# Mutating a minibinder against a bacterial nucleotidyltransferase

The target is a bacterial nucleotidyltransferase.

Target sequence: MSRLTNILAKLRAHEVELRERGVVHVAVFGSVVRSEHRADSDVDLFVDLTPKVADDFFAYAGIAADLEQIVGQEVDVARRDRLRAHVRPSAEAQAVYAF

Starting minibinder: MEKEELKKILEIFLKDEDLIDEFFKNLPEKEITKVLKEIANIYYEKFIDNDGKLRESLRVLKRFYKKIRKRYKGKISKKSLKEFLKEFLKILKQ

A model of the two together, with the target as the first chain:
Amino acid sequence: MSRLTNILAKLRAHEVELRERGVVHVAVFGSVVRSEHRADSDVDLFVDLTPKVADDFFAYAGIAADLEQIVGQEVDVARRDRLRAHVRPSAEAQAVYAF
Amino acid sequence: MEKEELKKILEIFLKDEDLIDEFFKNLPEKEITKVLKEIANIYYEKFIDNDGKLRESLRVLKRFYKKIRKRYKGKISKKSLKEFLKEFLKILKQ
């Protein structure tokens, strides 16, 4: 099972819990998707959040902590709507959604 | 406590960290979670255009959230909030 497939399976297994926390979507992007990762590199994730959570940085930090625990590795969580303009189209095109 | 008042207080803490103890001495227990959330939001607003400091702020909050969940079953003490605040003040000084 590839690293990408393993990460996706873990995220999908916790979909109900994550949606209850205000996660609408979560996707893997970056080096893990491109198979350019090192074994110790952070996993790049981006998320869509409900409006209630989007304005609460403490809640966002809690979601990031939950995702890291679920994945079992260090994660770098970004908001899709906050990706820089020159990065966002590429990230979205390569991303693989868990849900 | 209003966000604008807390912003001014945080600026005072940068100049004199001894005032942190006095602030927490007078803070009602029921206000702790509200103060924590407001501090987090102030840092988010301040660093939204500084990717390095925003990422560091998220790491600090992530560690703090894990500590609360593991050791305190979601309960936040004045001591742990004070420790969190000191870590955040270091980010501002950079």

All structures and binding outcomes described here are computational predictions, not experimental measurements.

## Y65H

The first design changes binder Y65, a helix residue that lies against the target's F58 and G62, to histidine. Computed binding goes up.

H65 keeps both contacts, adds target A61, and hydrogen bonds to the backbone of F58 and G62. Binder R69 also finds the G62 backbone. Glycine leaves the main chain exposed, and a compact polar ring probably suits that surface better than tyrosine does. Y65H is carried forward into the parent sequence, the base for further mutations.

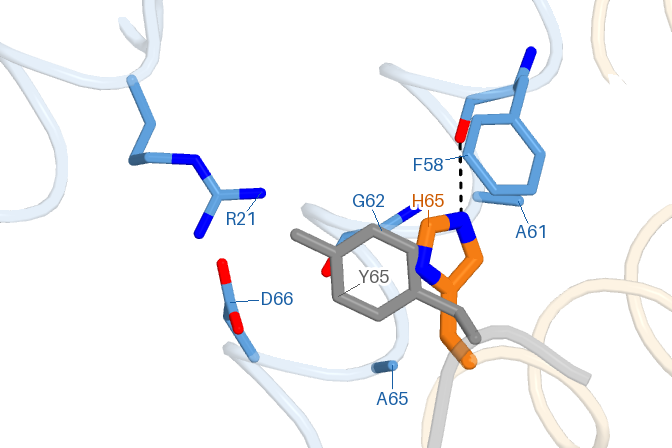
Y65H beside target R21, F58, A61, G62, A65 and D66, with the old side chain in gray, the new one in orange and target residues in blue. The close-ups each come from a single predicted structure, whose polar contacts are dashed; the text goes by what most predictions agree on, which may be fewer bonds.

## D51E

Binder D51 forms a salt bridge with R84 in a target loop, and D51E lengthens it by one carbon. The mutation is predicted to be neutral.

E51 keeps the bridge and also rests against R84. A flexible arginine can presumably meet either acid. The parent keeps D51.

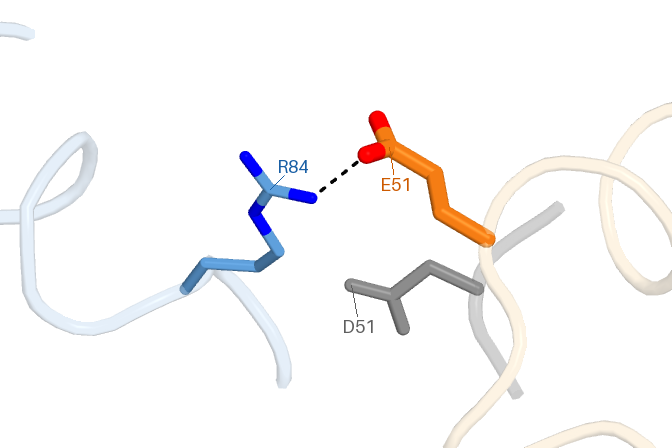
D51E with target R84.

## K62L

Binder K62 stretches across target A64 and A65, pairs with E68 and hydrogen bonds to the backbone of V75. With leucine in its place, predicted affinity falls sharply.

L62 touches only target A61, and the binder shifts. Its Y44 and F47 make new contacts, but its L61 leaves the target's F57 and F58, and the bridge to R84 breaks. Leucine offers grease without lysine's reach or charged tip, which likely help hold the helix in position. K62 stays.

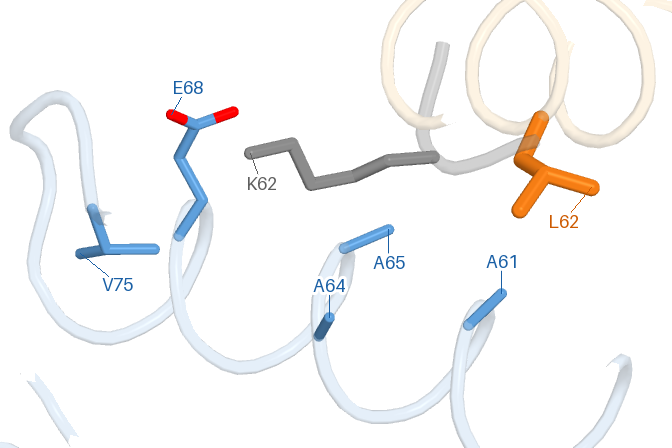
K62L with target A61, A64, A65, E68 and V75.

## L58W/R69M

Binder L58 nestles against target F57, Y60 and A61. Binder R69 bonds to the G62 backbone and pairs with D66, though it also sits near the target's positive R21. Together, L58W and R69M are predicted to be severely damaging.

No reliable binding mode emerges. Tryptophan may be too bulky, and methionine cannot make a salt bridge, but this design cannot separate the two effects. Neither is kept.

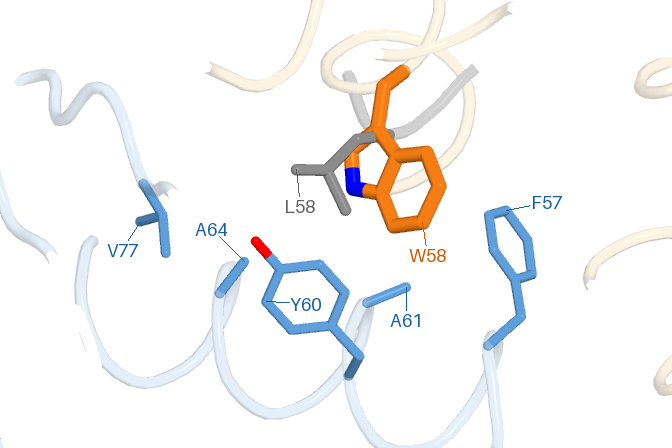
L58W with target F57, Y60, A61, A64 and V77.

## A40K

On the neighboring binder helix, A40 touches the target's F57 and F58. Swapping it for lysine sends computed binding far down.

The binder can no longer be placed with confidence. A long, charged side chain probably has nowhere to go where a methyl group meets two aromatic rings. The parent retains alanine.

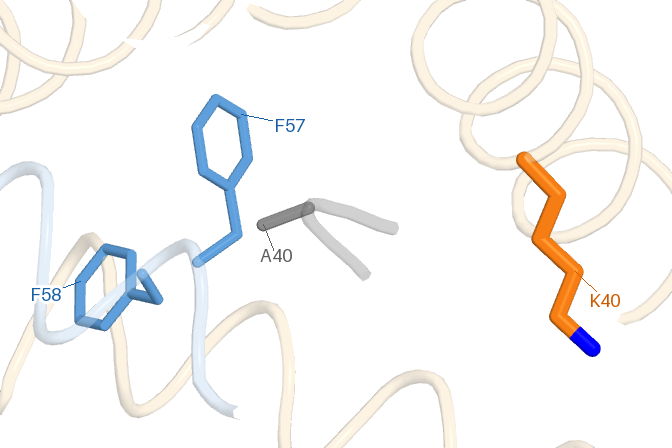
A40K laid onto the parent's pose, with target F57 and F58.

## L58R/K62Y

This design replaces binder L58, which contacts target F57, Y60 and A61, along with K62, the partner of target E68 and V75. Predicted affinity falls steeply.

The modelled complex is too uncertain to read contacts from. Arginine brings charge to a hydrophobic patch, while tyrosine removes the charge facing E68. Either could be responsible, and both are dropped.

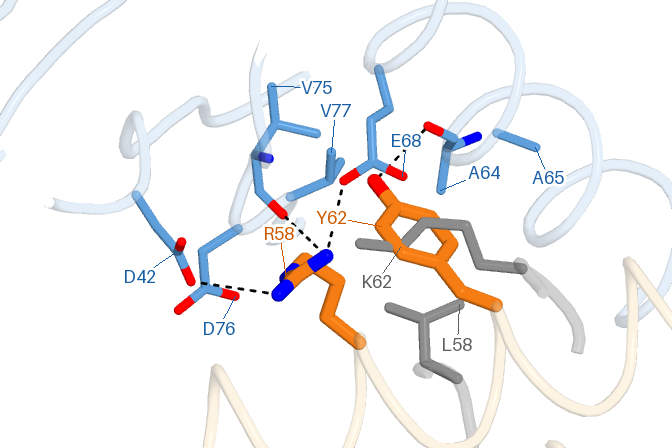
L58R/K62Y with target D42, A64, A65, E68, V75, D76 and V77.

## L36V/S57T

Binder L36 leans on target F58, and binder S57 on target F57. Putting a beta-branched residue at each position is predicted to be beneficial.

V36 still meets F58, whereas T57 only grazes F57. These contacts don't explain the gain, and neither mutation can be credited alone. Both join Y65H in the parent sequence.

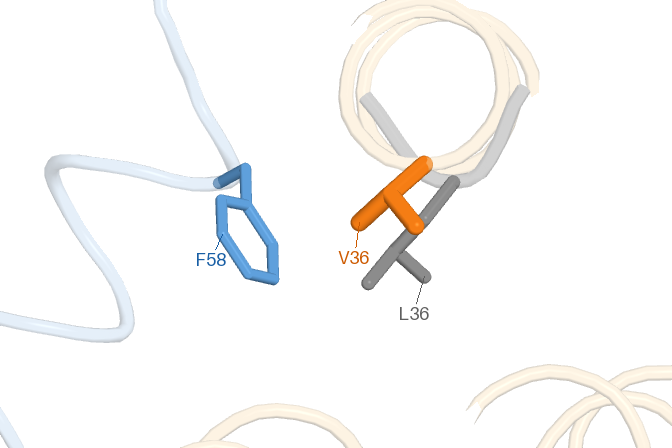
L36V with target F58.

## K66L

Binder K66 lies along target A65 and E68 and forms a salt bridge with the latter. When it becomes leucine, computed binding goes down.

L66 touches A65, E68 and Q69 but cannot pair with the acid. Elsewhere the binder gains contacts with target R82 and R84 while losing others with D55, D56 and F57. The missing charge is a plausible cause, and the lysine stays.

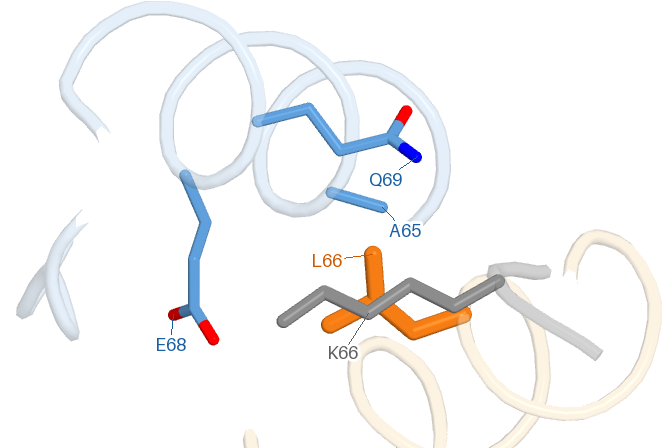
K66L with target A65, E68 and Q69.

## K37R

In the parent, binder K37 pairs with target D56 and rests on F58. Arginine here leaves predicted affinity about where it was.

R37 does both jobs, suggesting that either long, positive side chain will serve. Binder I48 picks up target R82, while N41 loses its bond to D55 and I76 slips off F58. The mutation is not adopted.

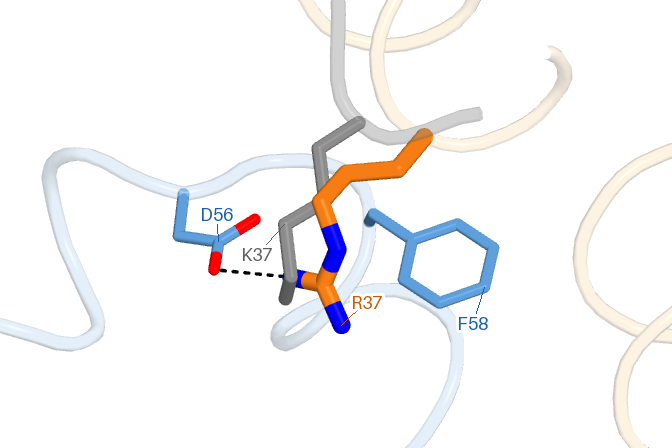
K37R with target D56 and F58.

## L58F

Here binder L58 changes on its own, putting phenylalanine against target F57, Y60 and A61. The mutation is predicted to be strongly deleterious.

The new ring reaches F57, A61 and A64 but loses Y60. On the other helix, binder A40 parts from target F57, and N41 from the D55 backbone. Hydrophobicity alone is evidently not enough, and a rigid ring probably fits this spot poorly. Leucine remains.

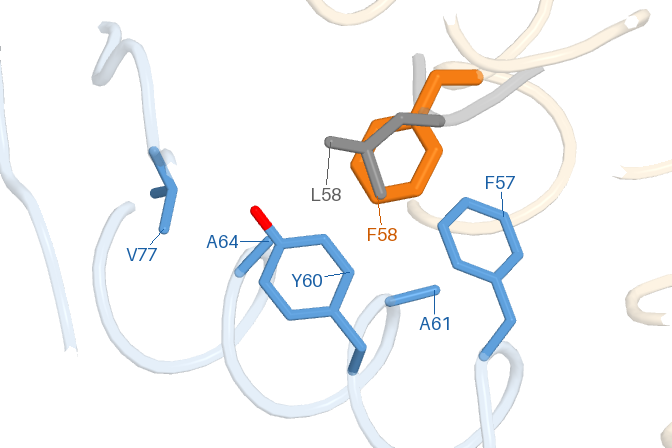
L58F with target F57, Y60, A61, A64 and V77.

## D51E with L36V/S57T in place

Binder D51, still bridged to target R84, is again lengthened to glutamate, this time in the updated parent. Computed binding holds steady.

E51 now only brushes R84. Since the result is similar with or without the bridge, this pairing may contribute little. The parent is unchanged.

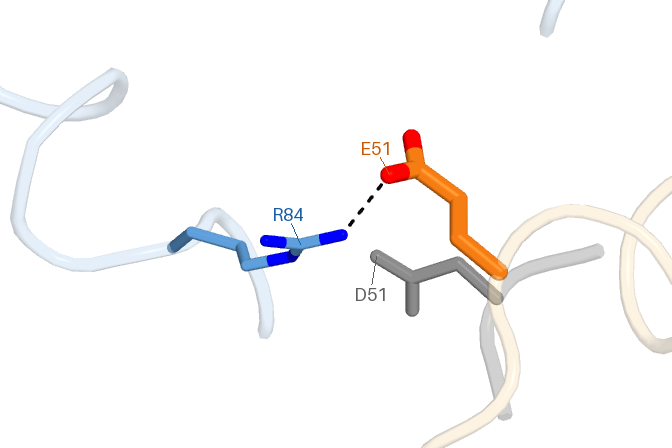
D51E and the target's R84.

## K70R

Binder K70 has no lasting contact with the target. Its replacement by arginine is predicted to be tolerated, with no gain.

R70 finds no steady partner either, so little change is expected from a swap that preserves charge. K70 is kept.

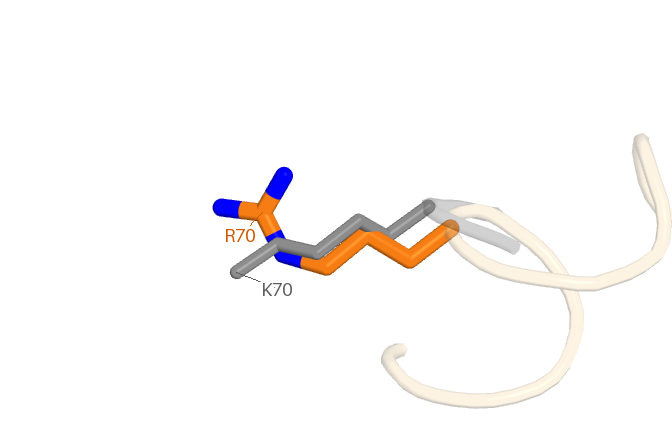
K70R, with no target residue near enough to draw.

## K66L/R69Q

This design neutralizes binder K66 and R69, which pair with target E68 and D66 respectively. Predicted affinity falls.

L66 touches target A65 and Q69, and the binder's new glutamine hydrogen bonds to that same Q69. Both salt bridges are gone, as are the contacts from binder A40 to F57 and N41 to D55. K66L alone is already predicted to be deleterious, so the role of R69Q is unclear, but removing the like charge near target R21 does not rescue it. Neither mutation goes forward.

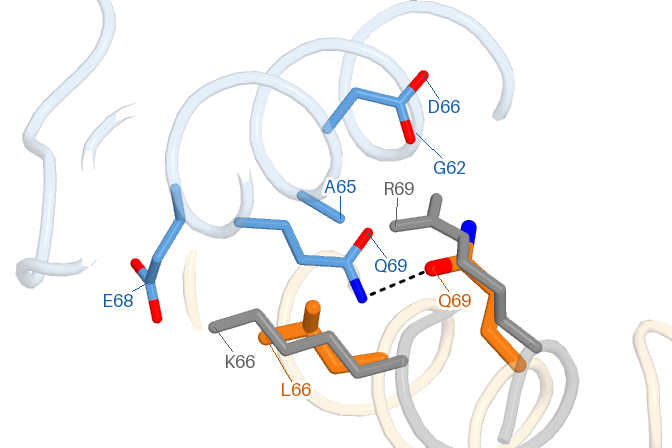
K66L/R69Q with target G62, A65, D66, E68 and Q69.

## V36I/L58H

Binder V36, which touches target F58, gains a carbon, while L58, against target F57, Y60 and A61, becomes histidine. Computed binding drops a long way.

The prediction yields no dependable arrangement of the two proteins. A polar ring on a hydrophobic patch is the likelier culprit, particularly after L58F, though V36I is not tested alone. The parent stands.

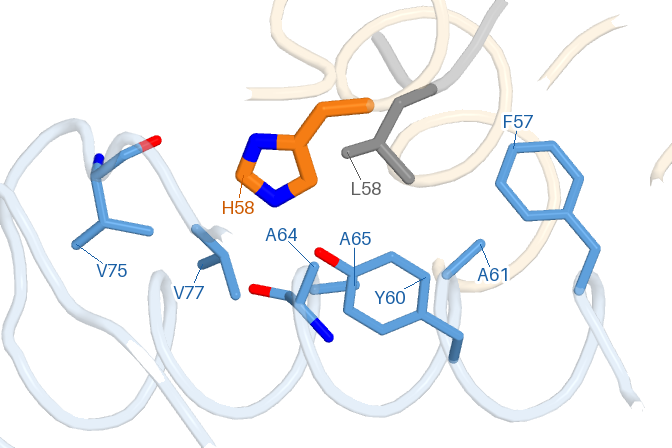
L58H with target F57, Y60, A61, A64, A65, V75 and V77.

## K62H/R69Y

Rings replace binder K62, which reaches target E68 and V75, and R69, which pairs with target D66. The combination is predicted to be highly damaging.

Where the binder sits becomes uncertain. Neither new residue is likely to carry a positive charge toward these acids, although the blame cannot be divided between them. Both are discarded.

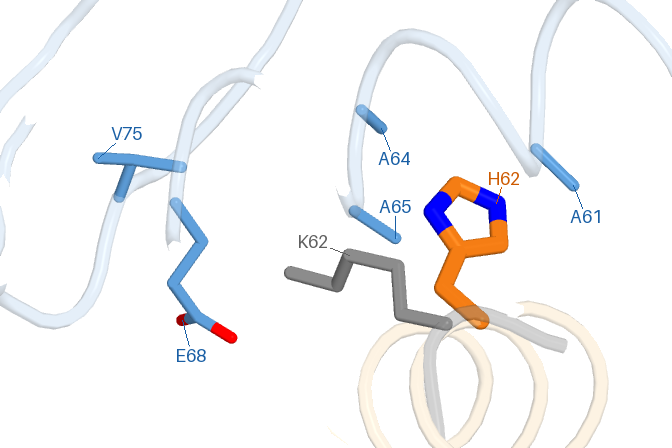
K62H with target A61, A64, A65, E68 and V75.

## K62Y

Tyrosine now appears by itself in place of binder K62, which spans target A64, A65, E68 and V75. Predicted affinity falls by a wide margin.

Y62 covers the alanines but loses the E68 salt bridge and the V75 backbone bond, and binder K66 comes off A65. As with K62L, nonpolar contact does not seem to make up for the lysine's tip. This mutation could by itself account for the L58R/K62Y result. K62 stays.

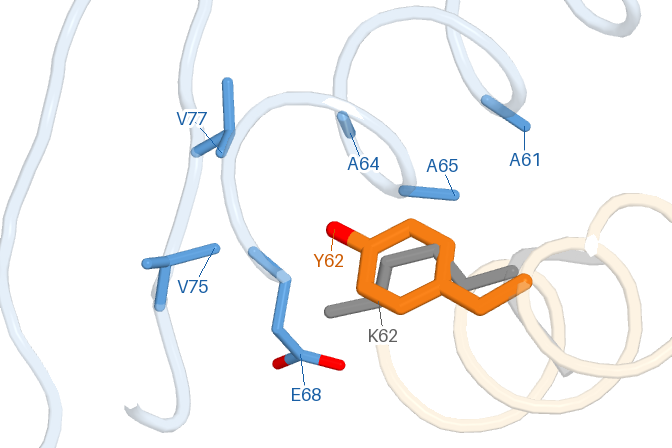
K62Y with target A61, A64, A65, E68, V75 and V77.

## L58M/L61V

Binder L58 and L61 both touch target F57 and A61, with L58 also reaching Y60 and L61 reaching F58. Methionine and valine in their places are predicted to be neutral.

M58 holds Y60 and A61, and V61 holds F58 and A61. Both lose F57, as do binder A40 and L54, so the contacts alone don't explain the unchanged result. Flexible methionine may adapt where a ring cannot. The leucines are retained.

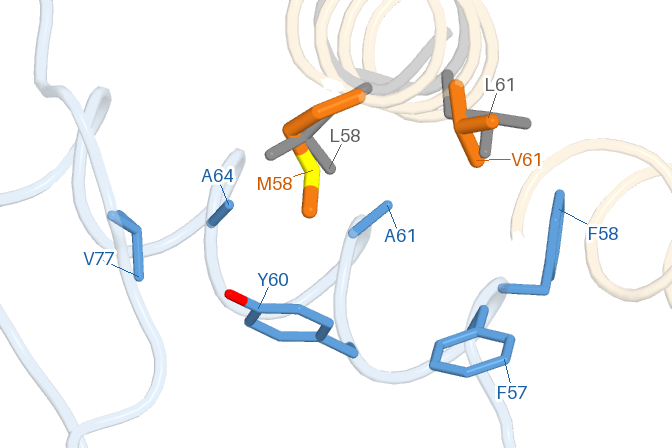
L58M/L61V with target F57, F58, Y60, A61, A64 and V77.

## A40M/I76K

Binder A40 sits against target F57 and F58, and I76, in a binder loop, also touches F58. With methionine and lysine there, computed binding goes down drastically.

No trustworthy complex is produced. Like A40K, A40M may overfill a tight space, while I76K puts a charge beside an aromatic ring. Either could do the harm, and neither is kept.

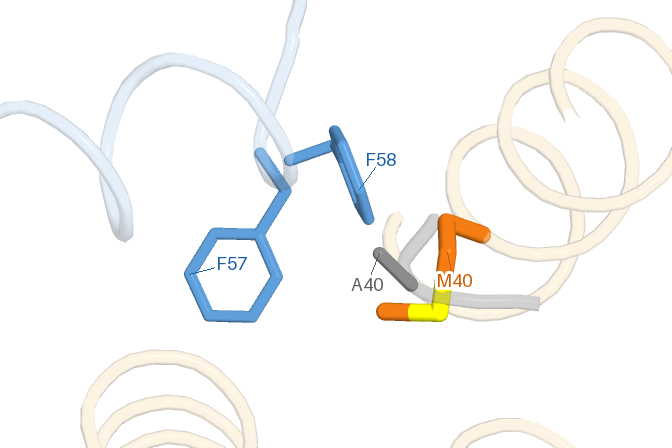
A40M with target F57 and F58.

## What this target wants from a binder

The best design overall is L36V/S57T/Y65H. Its predicted affinity is far above that of the starting minibinder, and its interface is modelled with confidence.

Final sequence: MEKEELKKILEIFLKDEDLIDEFFKNLPEKEITKVVKEIANIYYEKFIDNDGKLRETLRVLKRFHKKIRKRYKGKISKKSLKEFLKEFLKILKQ

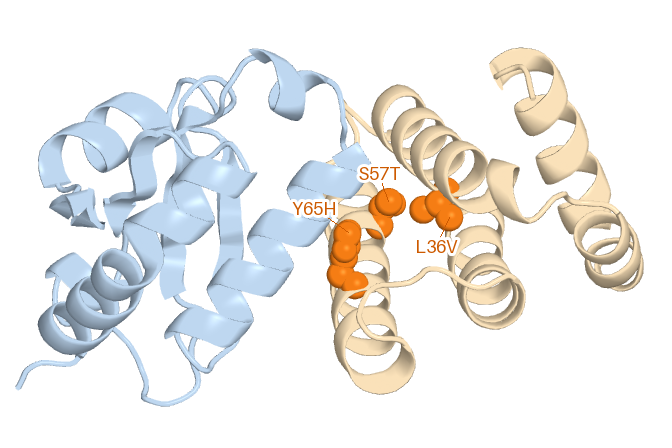
The final complex, with the target in pale blue, the binder in pale orange and side chains that differ from the start as orange spheres.

The predictions favor a close hydrophobic fit around target F57 and F58, supplied by binder V36, A40, Y44, L54, L58, L61, F64 and I76. Position 40 appears to need a small side chain. Position 58 suits leucine, or methionine alongside V61, while every design with a ring or arginine there fares far worse. At position 65, histidine is favored over tyrosine, probably because it bonds to the target backbone at F58 and G62.

Beside this patch, the predictions favor positive side chains facing the target's acids. Binder K62 matters most clearly, reaching both E68 and the V75 backbone, and K66 is preferred to leucine next to E68. Binder R69 pairs with D66, though its contribution is never isolated. Position 37 accepts lysine or arginine opposite D56, and position 51 accepts either acid near R84. The changes to avoid are added bulk or charge against the two phenylalanines, and trading the lysines at 62 and 66 for uncharged residues.